Researcher: What surface does this nanobody cover on its target, a HEPN domain-containing protein from Pseudomonadota?

The target sequence is: MLDPRELLDLATELATSSGSAGQNPARRCRAVSTAYYALFHALLRRAADEFVGRRHQGEASYTLLYRGFAHARMKQVCEELDKPSLRPVYRDKLKRAAVSPAVRYLATSFVELQEARHRADYDPEAATSDADAARACLLADFGMKSLDQADTAEIRDILALMLMDQRR

The starting nanobody is: QVQLQESGGGLVQPGGSLRLSCAASGSLFSIYSMGWYRQPPGKQREWVATILGRDRKGYADSVKGRFAISRDNAKNTVYLQMNDLKPEDTAVYYCNARRRNVESWGQGTQVTVSS

Backbone model:
């Protein structure tokens, strides 16, 4: 299983302009996408560990839960969490008027990374700069640390919301 | 949206130091990523440093170990401490604030490093 921290280390290496990053747009784009996937997999791994258990890695239930997350749903939830206060439907589901600063910082990081990754991977007119690549790595690091600092009960509720509310 | 104003530029000899300040106004300063860019004479604007939150910092390779970015959310201010300045650091320095698709720039402050 990919280690989210190892993915972030790779993204940071790809973003380094001391090598070819300043001369190679492909490395900068890859740095952005890899940074996004570092945070993405950190969330998925945390959810599978919380709901199935780390000792059950390799069991079908762990993999099925891990694969139950969708990029668009995670972004939708994070966009709501990024607000100063939650809309009533989310307040009712989460039993809180707002999320902690750690969860907000995590949500901000995720939304900005997903948007950056989308531009880097799919926008033919986008030019990923050195600043974009570096910022993506900082966002991923910030998001992963905010995830680690978040209250366990709160983050379990957020991860469940991302997984369980996929009806469209 | 935030409004940004840089200060602290000037003329300095090689090896010298300067501290740039960027005062920000507007709501929600603490949730913006803040950065410094520079435009050397006759060249395109280039990234210098970024700070996310209180302490997540990134630097261009050309300034690592010499420049330090910091922020004071109580004062809505971001700083760039520039040490061991070199002639190639001569540029107009711009403060930048970004959150999602919203981006704001300051007017710039001139830094000139020459004998």
């Amino acid at each position: 299983m990919l280690d989210p921290r190892e993915l972030l280390d790779l993204a940071t290496e790809l973003a380094t302009s001391s090598g070819s990053a300043g001369q190679n747009p492909a490395r900068r784009c890859r740095a952005v996408s890899t940074a996004y996937y570092a945070l993405f997999h950190a969330l998925l791994r945390r959810a599978a560990d919380e709901f199935v258990g780390r000792r059950h890695q390799g069991e079908a239930s762990y993999t099925l839960l891990y694969r139950g997350f969708a990029h668009a749903r995670m972004k939708q939830v994070c966009e709501e969490l990024d607000k100063p206060s939650l809309r009533p439907v989310y307040r009712d589901k989460l039993k809180r008027a707002a999320v902690s600063p750690a969860v907000r910082y995590l949500a901000t990081s995720f939304v900005e990374l997903q948007e950056a990754r989308h531009r880097a991977d799919y926008d033919p007119e986008a030019a990923t700069s050195d600043a974009d690549a570096a910022r993506a790595c900082l966002l991923a690091d910030f998001g992963m640390k905010s995830l680690d600092q978040a209250d366990t009960a709160e983050i379990r509720d957020i991860l469940a919301l991302m997984l369980m509310d996929q009806r469209r | 949206q935030v409004q940004l104003q840089e200060s602290g530029g000037g003329l300095v000899q090689p090896g010298g130091s300067l501290r740039l300040s960027c005062a920000a106004s507007g709501s929600l300063f603490s949730i913006y990523s803040m950065g410094w860019y520079r435009q050397p004479p006759g060249k395109q604007r280039e990234w210098v440093a970024t700070i996310l939150g209180r302490d997540r910092k990134g630097y261009a390779d050309s300034v690592k170990g010499r420049f330090a970015i910091s922020r004071d959310n109580a004062k809505n201010t971001v700083y760039l401490q520039m040490n061991d300045l070199k002639p190639e650091d001569t540029a107009v320095y711009y403060c930048n604030a970004r959150r999602r698709n919203v981006e704001s720039w300051g007017q710039g402050t001139q830094v000139t490093v020459s004998s």

Modeller: A mostly helical one. It includes a hydrophobic patch formed by target Leu138, Leu139 and Phe142, a charged stretch around Asp132 and Arg135, and an acidic area containing Glu79, Asp82, Glu112 and Glu115. The binder's CDR2 lies over the hydrophobic patch, while arginines in CDR3 reach the charged regions. Numbering runs sequentially along each chain, without an antibody scheme. The structures and binding effects are all computed, not measured, and may be mistaken.

Researcher: How does the design with R56V, in CDR2, fare?

Modeller: It ranks better than the start and becomes the reference, the design that edits are made on and compared with. Binder Arg56 forms a salt bridge with target Asp141 and lies against Leu138, Phe142 and Lys145, close to that lysine's positive charge. Valine touches Leu138, Asp141 and Phe142 without bringing a charge. Relief of repulsion and a nonpolar fit plausibly outweigh losing the salt bridge, along with a contact between binder Trp47 and target Asp130.

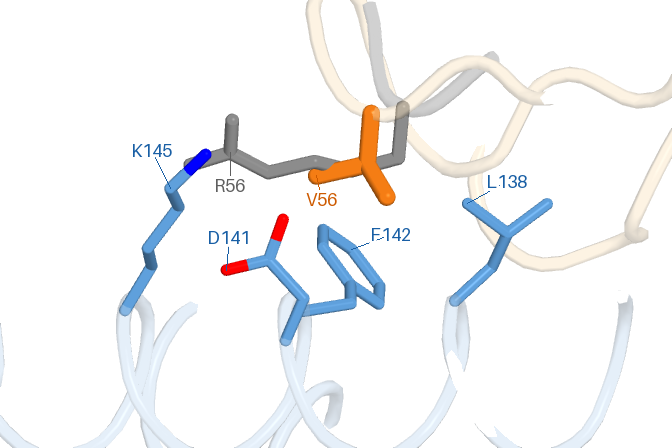
R56V is shown with the old side chain in gray, the new one in orange, and target Leu138, Asp141, Phe142 and Lys145 in blue. Throughout, dashed lines are the polar contacts of just the one model drawn; the text goes by what most predictions agree on, which may be fewer bonds.

Researcher: With Val56 in place, what about I31F in CDR1?

Modeller: Predicted binding is essentially unchanged, so Ile31 stays. The isoleucine rests against target Tyr105, and phenylalanine extends that contact to Arg104. Binder Arg100 also gains a salt bridge with target Asp82, yet these additions bring no clear benefit.

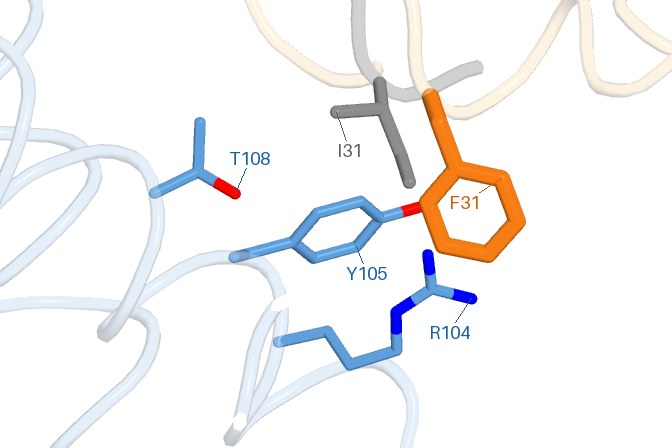
I31F is shown beside target Arg104, Tyr105 and Thr108.

Researcher: And V56L, back in CDR2?

Modeller: Predicted binding is improved, and the reference now carries Leu56. Leucine keeps valine's contacts with target Asp141 and Phe142 but gives up Leu138, while binder Trp47 regains target Asp130. The longer nonpolar side chain may fit this edge of the patch more snugly.

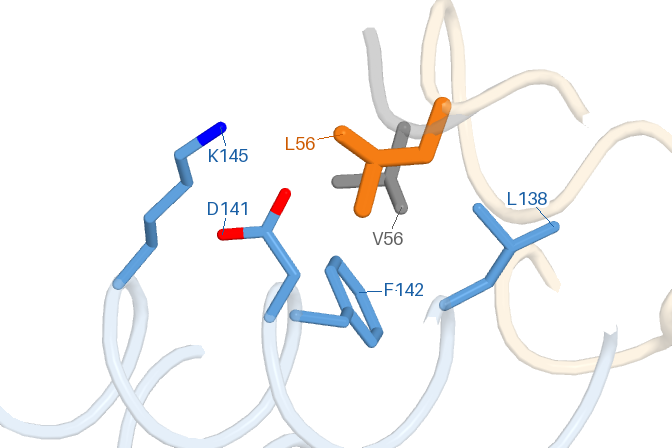
V56L appears with target Leu138, Asp141, Phe142 and Lys145.

Researcher: What does the charge reversal R98E do in CDR3?

Modeller: That design ranks worse and is dropped. Binder Arg98 sits near the positive target residues Arg119 and Arg135, but it also forms a salt bridge with Asp132. Glutamate still lies against Arg135, and now places a negative charge beside Asp132. The pairing with the aspartate seems to matter more than the like charges around the arginine.

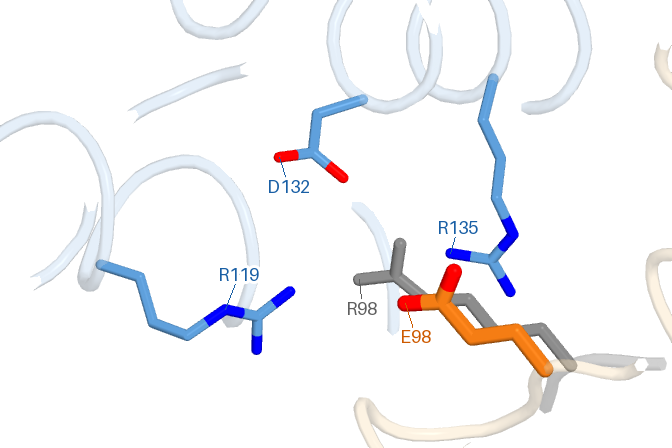
R98E is drawn among target Arg119, Asp132 and Arg135.

Researcher: And an uncharged residue there, R98I?

Modeller: Predicted binding is greatly reduced, so Arg98 remains. Isoleucine keeps the contact with target Arg135 and avoids any like-charge pairing, but it cannot bridge to Asp132. Both replacements lose that salt bridge, a likely shared cause. The contacts do not explain why isoleucine costs more than glutamate.

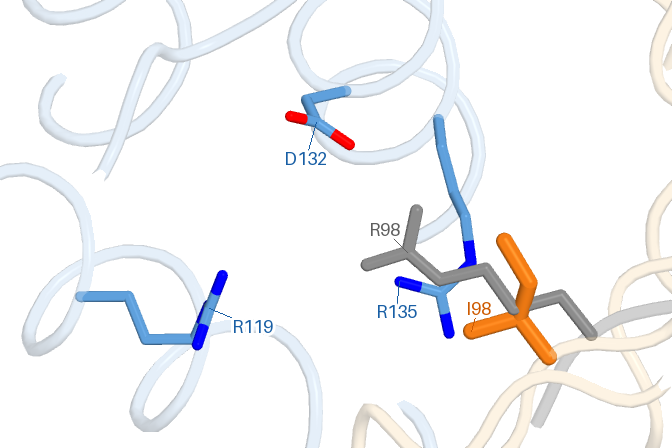
R98I is drawn among target Arg119, Asp132 and Arg135.

Researcher: How about G58A, in CDR2?

Modeller: It ranks better, and Ala58 joins Leu56 in the reference. Glycine only grazes target Leu138, whereas alanine's methyl group settles against it. It probably fills a small gap beside the hydrophobic patch, and it may also make the backbone less flexible.

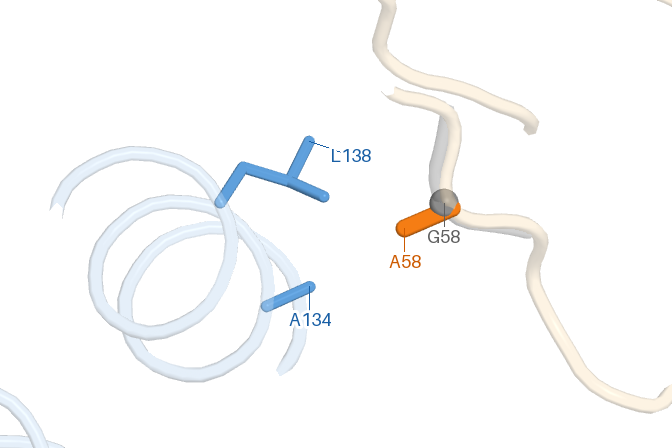
G58A is shown next to target Ala134 and Leu138.

Researcher: What does I31F do on this new reference?

Modeller: Again it ranks about the same and is not kept. Here binder Ile31 touches target Tyr105 and Thr108. Phenylalanine keeps both and adds Arg104, and the salt bridge from binder Arg100 to target Asp82 appears once more. A wider set of contacts need not mean stronger predicted binding.

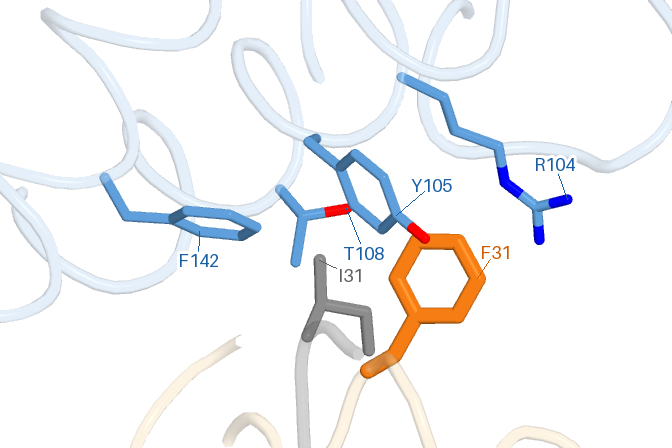
I31F appears with target Arg104, Tyr105, Thr108 and Phe142.

Researcher: What happens with S33L, also in CDR1?

Modeller: Predicted binding is reduced, so the serine stays. Binder Ser33 lies against target Arg135 and hydrogen-bonds to it. Leucine touches Arg135 and Leu139, but its side chain cannot make that bond. Binder Arg98 also loses its salt bridge with target Asp132 and its backbone hydrogen bond to Arg135. The bulkier residue appears to disturb a polar network, and new contacts from binder Arg100 to target Asp82 and Val111 do not make up for it.

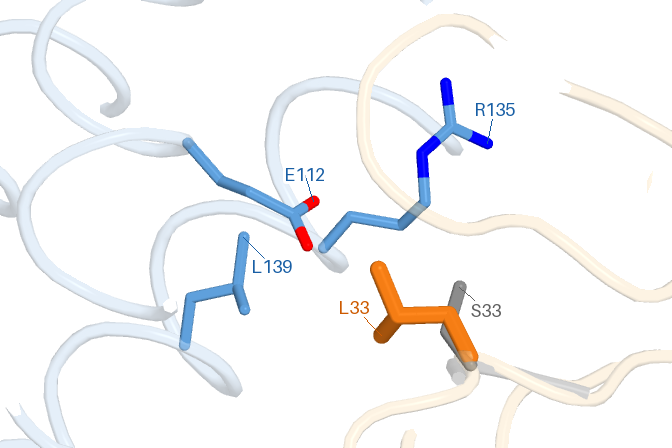
S33L is shown with target Glu112, Arg135 and Leu139.

Researcher: And N101L in CDR3?

Modeller: The ranking hardly moves, and the reference stands. Binder Asn101 has no consistent contact with the target, and leucine only brushes target Arg119. There seems to be little here for a hydrophobic side chain to bury itself against.

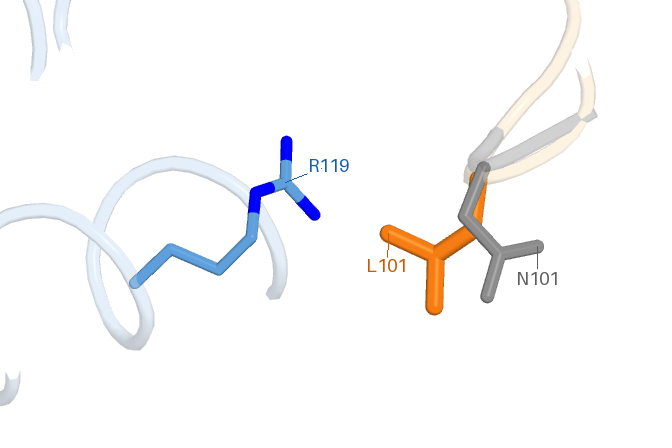
N101L is drawn near target Arg119.

Researcher: What about reversing a charge in CDR2, with R54D?

Modeller: Predicted binding is about unchanged, and Arg54 is retained. Neither arginine nor aspartate engages the target steadily, which may be why the charge matters so little. Elsewhere, binder Ser30 comes to rest on target Tyr105 and binder Arg100 on target Val111, with no evident gain.

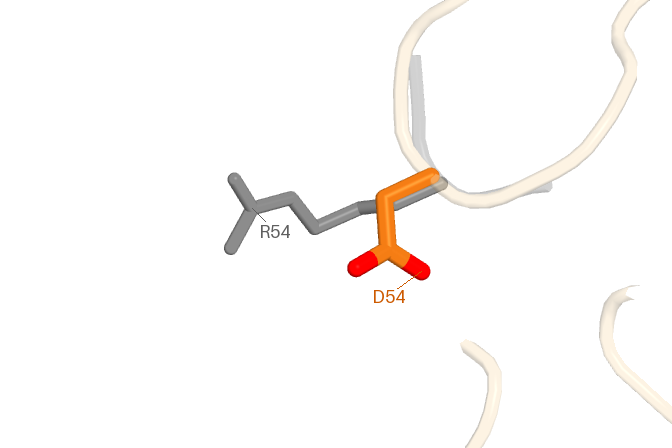
R54D is shown with no target residue close enough to draw.

Researcher: How does K57S, in the same loop, compare?

Modeller: It ranks roughly level with the reference and is left out. Lysine and serine both make only glancing contact with target Leu138, so this side chain probably contributes little, despite lying between binder Leu56 and Ala58.

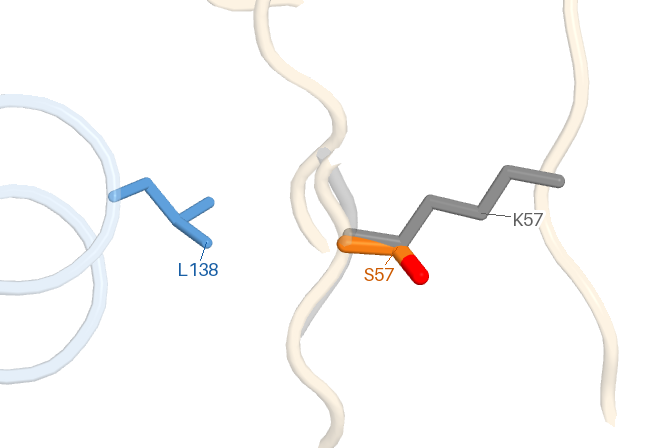
K57S appears beside target Leu138.

Researcher: And T50M, at the start of CDR2?

Modeller: There is no clear change in predicted binding, so Thr50 stays. Threonine already sits against target Leu138, and methionine reaches Ala131 and Arg135 as well. The cost of ordering a long, flexible side chain might offset the added contact.

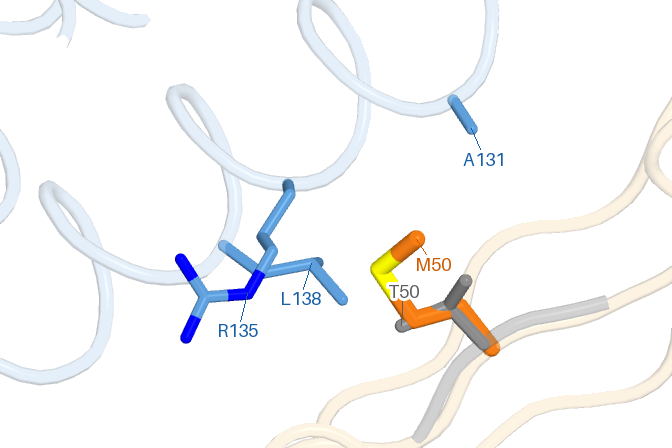
T50M is drawn with target Ala131, Arg135 and Leu138.

Researcher: What comes of S30G in CDR1?

Modeller: This design ranks about the same, and the reference keeps Ser30. The serine hydrogen-bonds to target Tyr105, while glycine merely skims Tyr105 and Phe142. That bond appears to be worth little, perhaps because water can replace it.

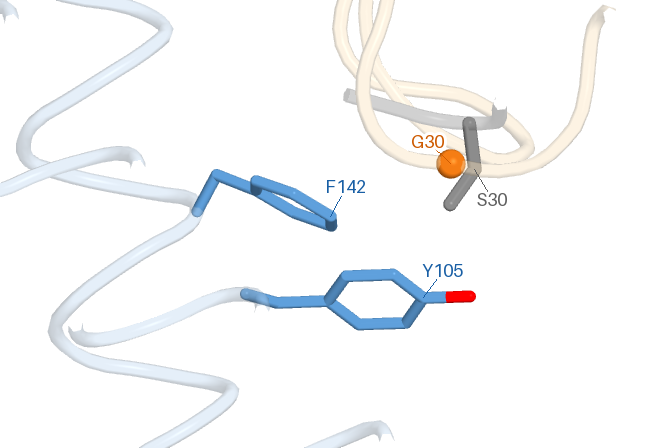
S30G is shown near target Tyr105 and Phe142.

Researcher: What does L56A do in CDR2?

Modeller: It ranks worse, so Leu56 is kept. Alanine touches target Leu138 but loses leucine's contacts with Asp141 and Phe142. Taken with the arginine and valine designs, this suggests that the position suits a nonpolar side chain long enough to reach those residues.

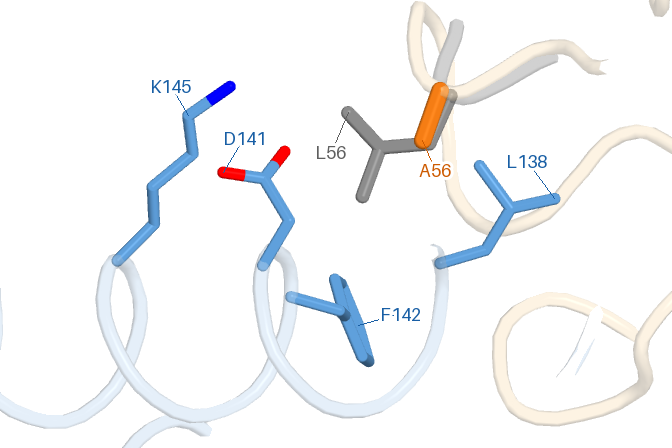
L56A appears with target Leu138, Asp141, Phe142 and Lys145.

Researcher: And I31Y in CDR1?

Modeller: Predicted binding is effectively unchanged, and Ile31 remains. Tyrosine keeps the contact with target Tyr105 and trades Thr108 for Arg104, while binder Arg100 picks up target Val111. As with phenylalanine, an aromatic ring is tolerated without a clear advantage.

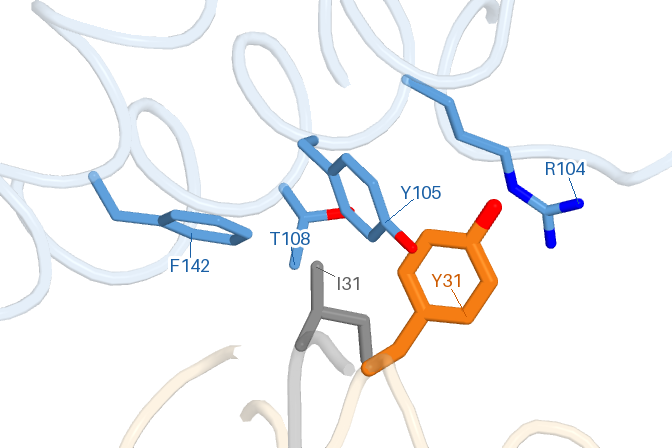
I31Y is drawn beside target Arg104, Tyr105, Thr108 and Phe142.

Researcher: Which design ranks best overall?

Modeller: The one carrying R56L, reached by way of valine, together with G58A. It ranks far better than the start, and its interface is predicted with confidence.

Its sequence is: QVQLQESGGGLVQPGGSLRLSCAASGSLFSIYSMGWYRQPPGKQREWVATILGRDLKAYADSVKGRFAISRDNAKNTVYLQMNDLKPEDTAVYYCNARRRNVESWGQGTQVTVSS

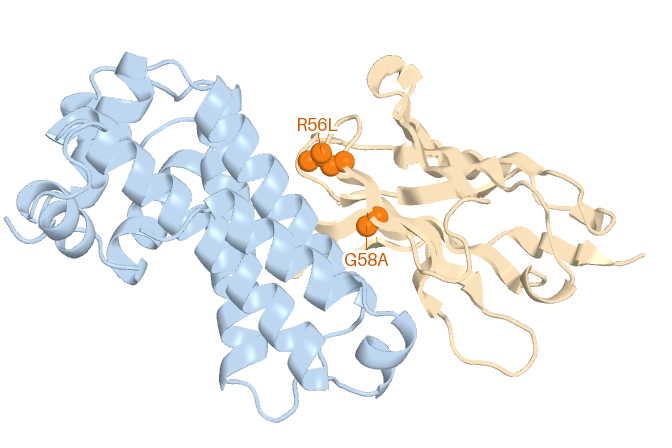
The whole final complex is shown with the target in pale blue, the binder in pale orange, and the side chains changed by R56L and G58A as orange spheres.

Researcher: So what does this target want from a binder?

Modeller: The predictions favor well-sized nonpolar side chains around target Leu138 and Phe142: leucine at binder position 56 and alanine at 58, alongside Thr50 and Leu52. They also favor a polar network, with a small hydrogen-bonding Ser33 on target Arg135 and binder Arg98 paired with target Asp132.

Binder Arg99 and Arg100 meet the acidic area, framework Tyr37 and Trp47 cover target Ala131, and binder Asp61 hydrogen-bonds to the backbone of target Ser18. No edit tests these residues or Leu52, so their roles rest on modelled contacts alone.

The predictions argue against arginine or alanine at binder position 56, leucine at 33, and glutamate or isoleucine at 98. They show no clear reward for extra bulk at 31 or 50, or for the edits at 30, 54, 57 and 101. What they favor is a close fit over the hydrophobic patch that leaves the neighbouring polar network intact.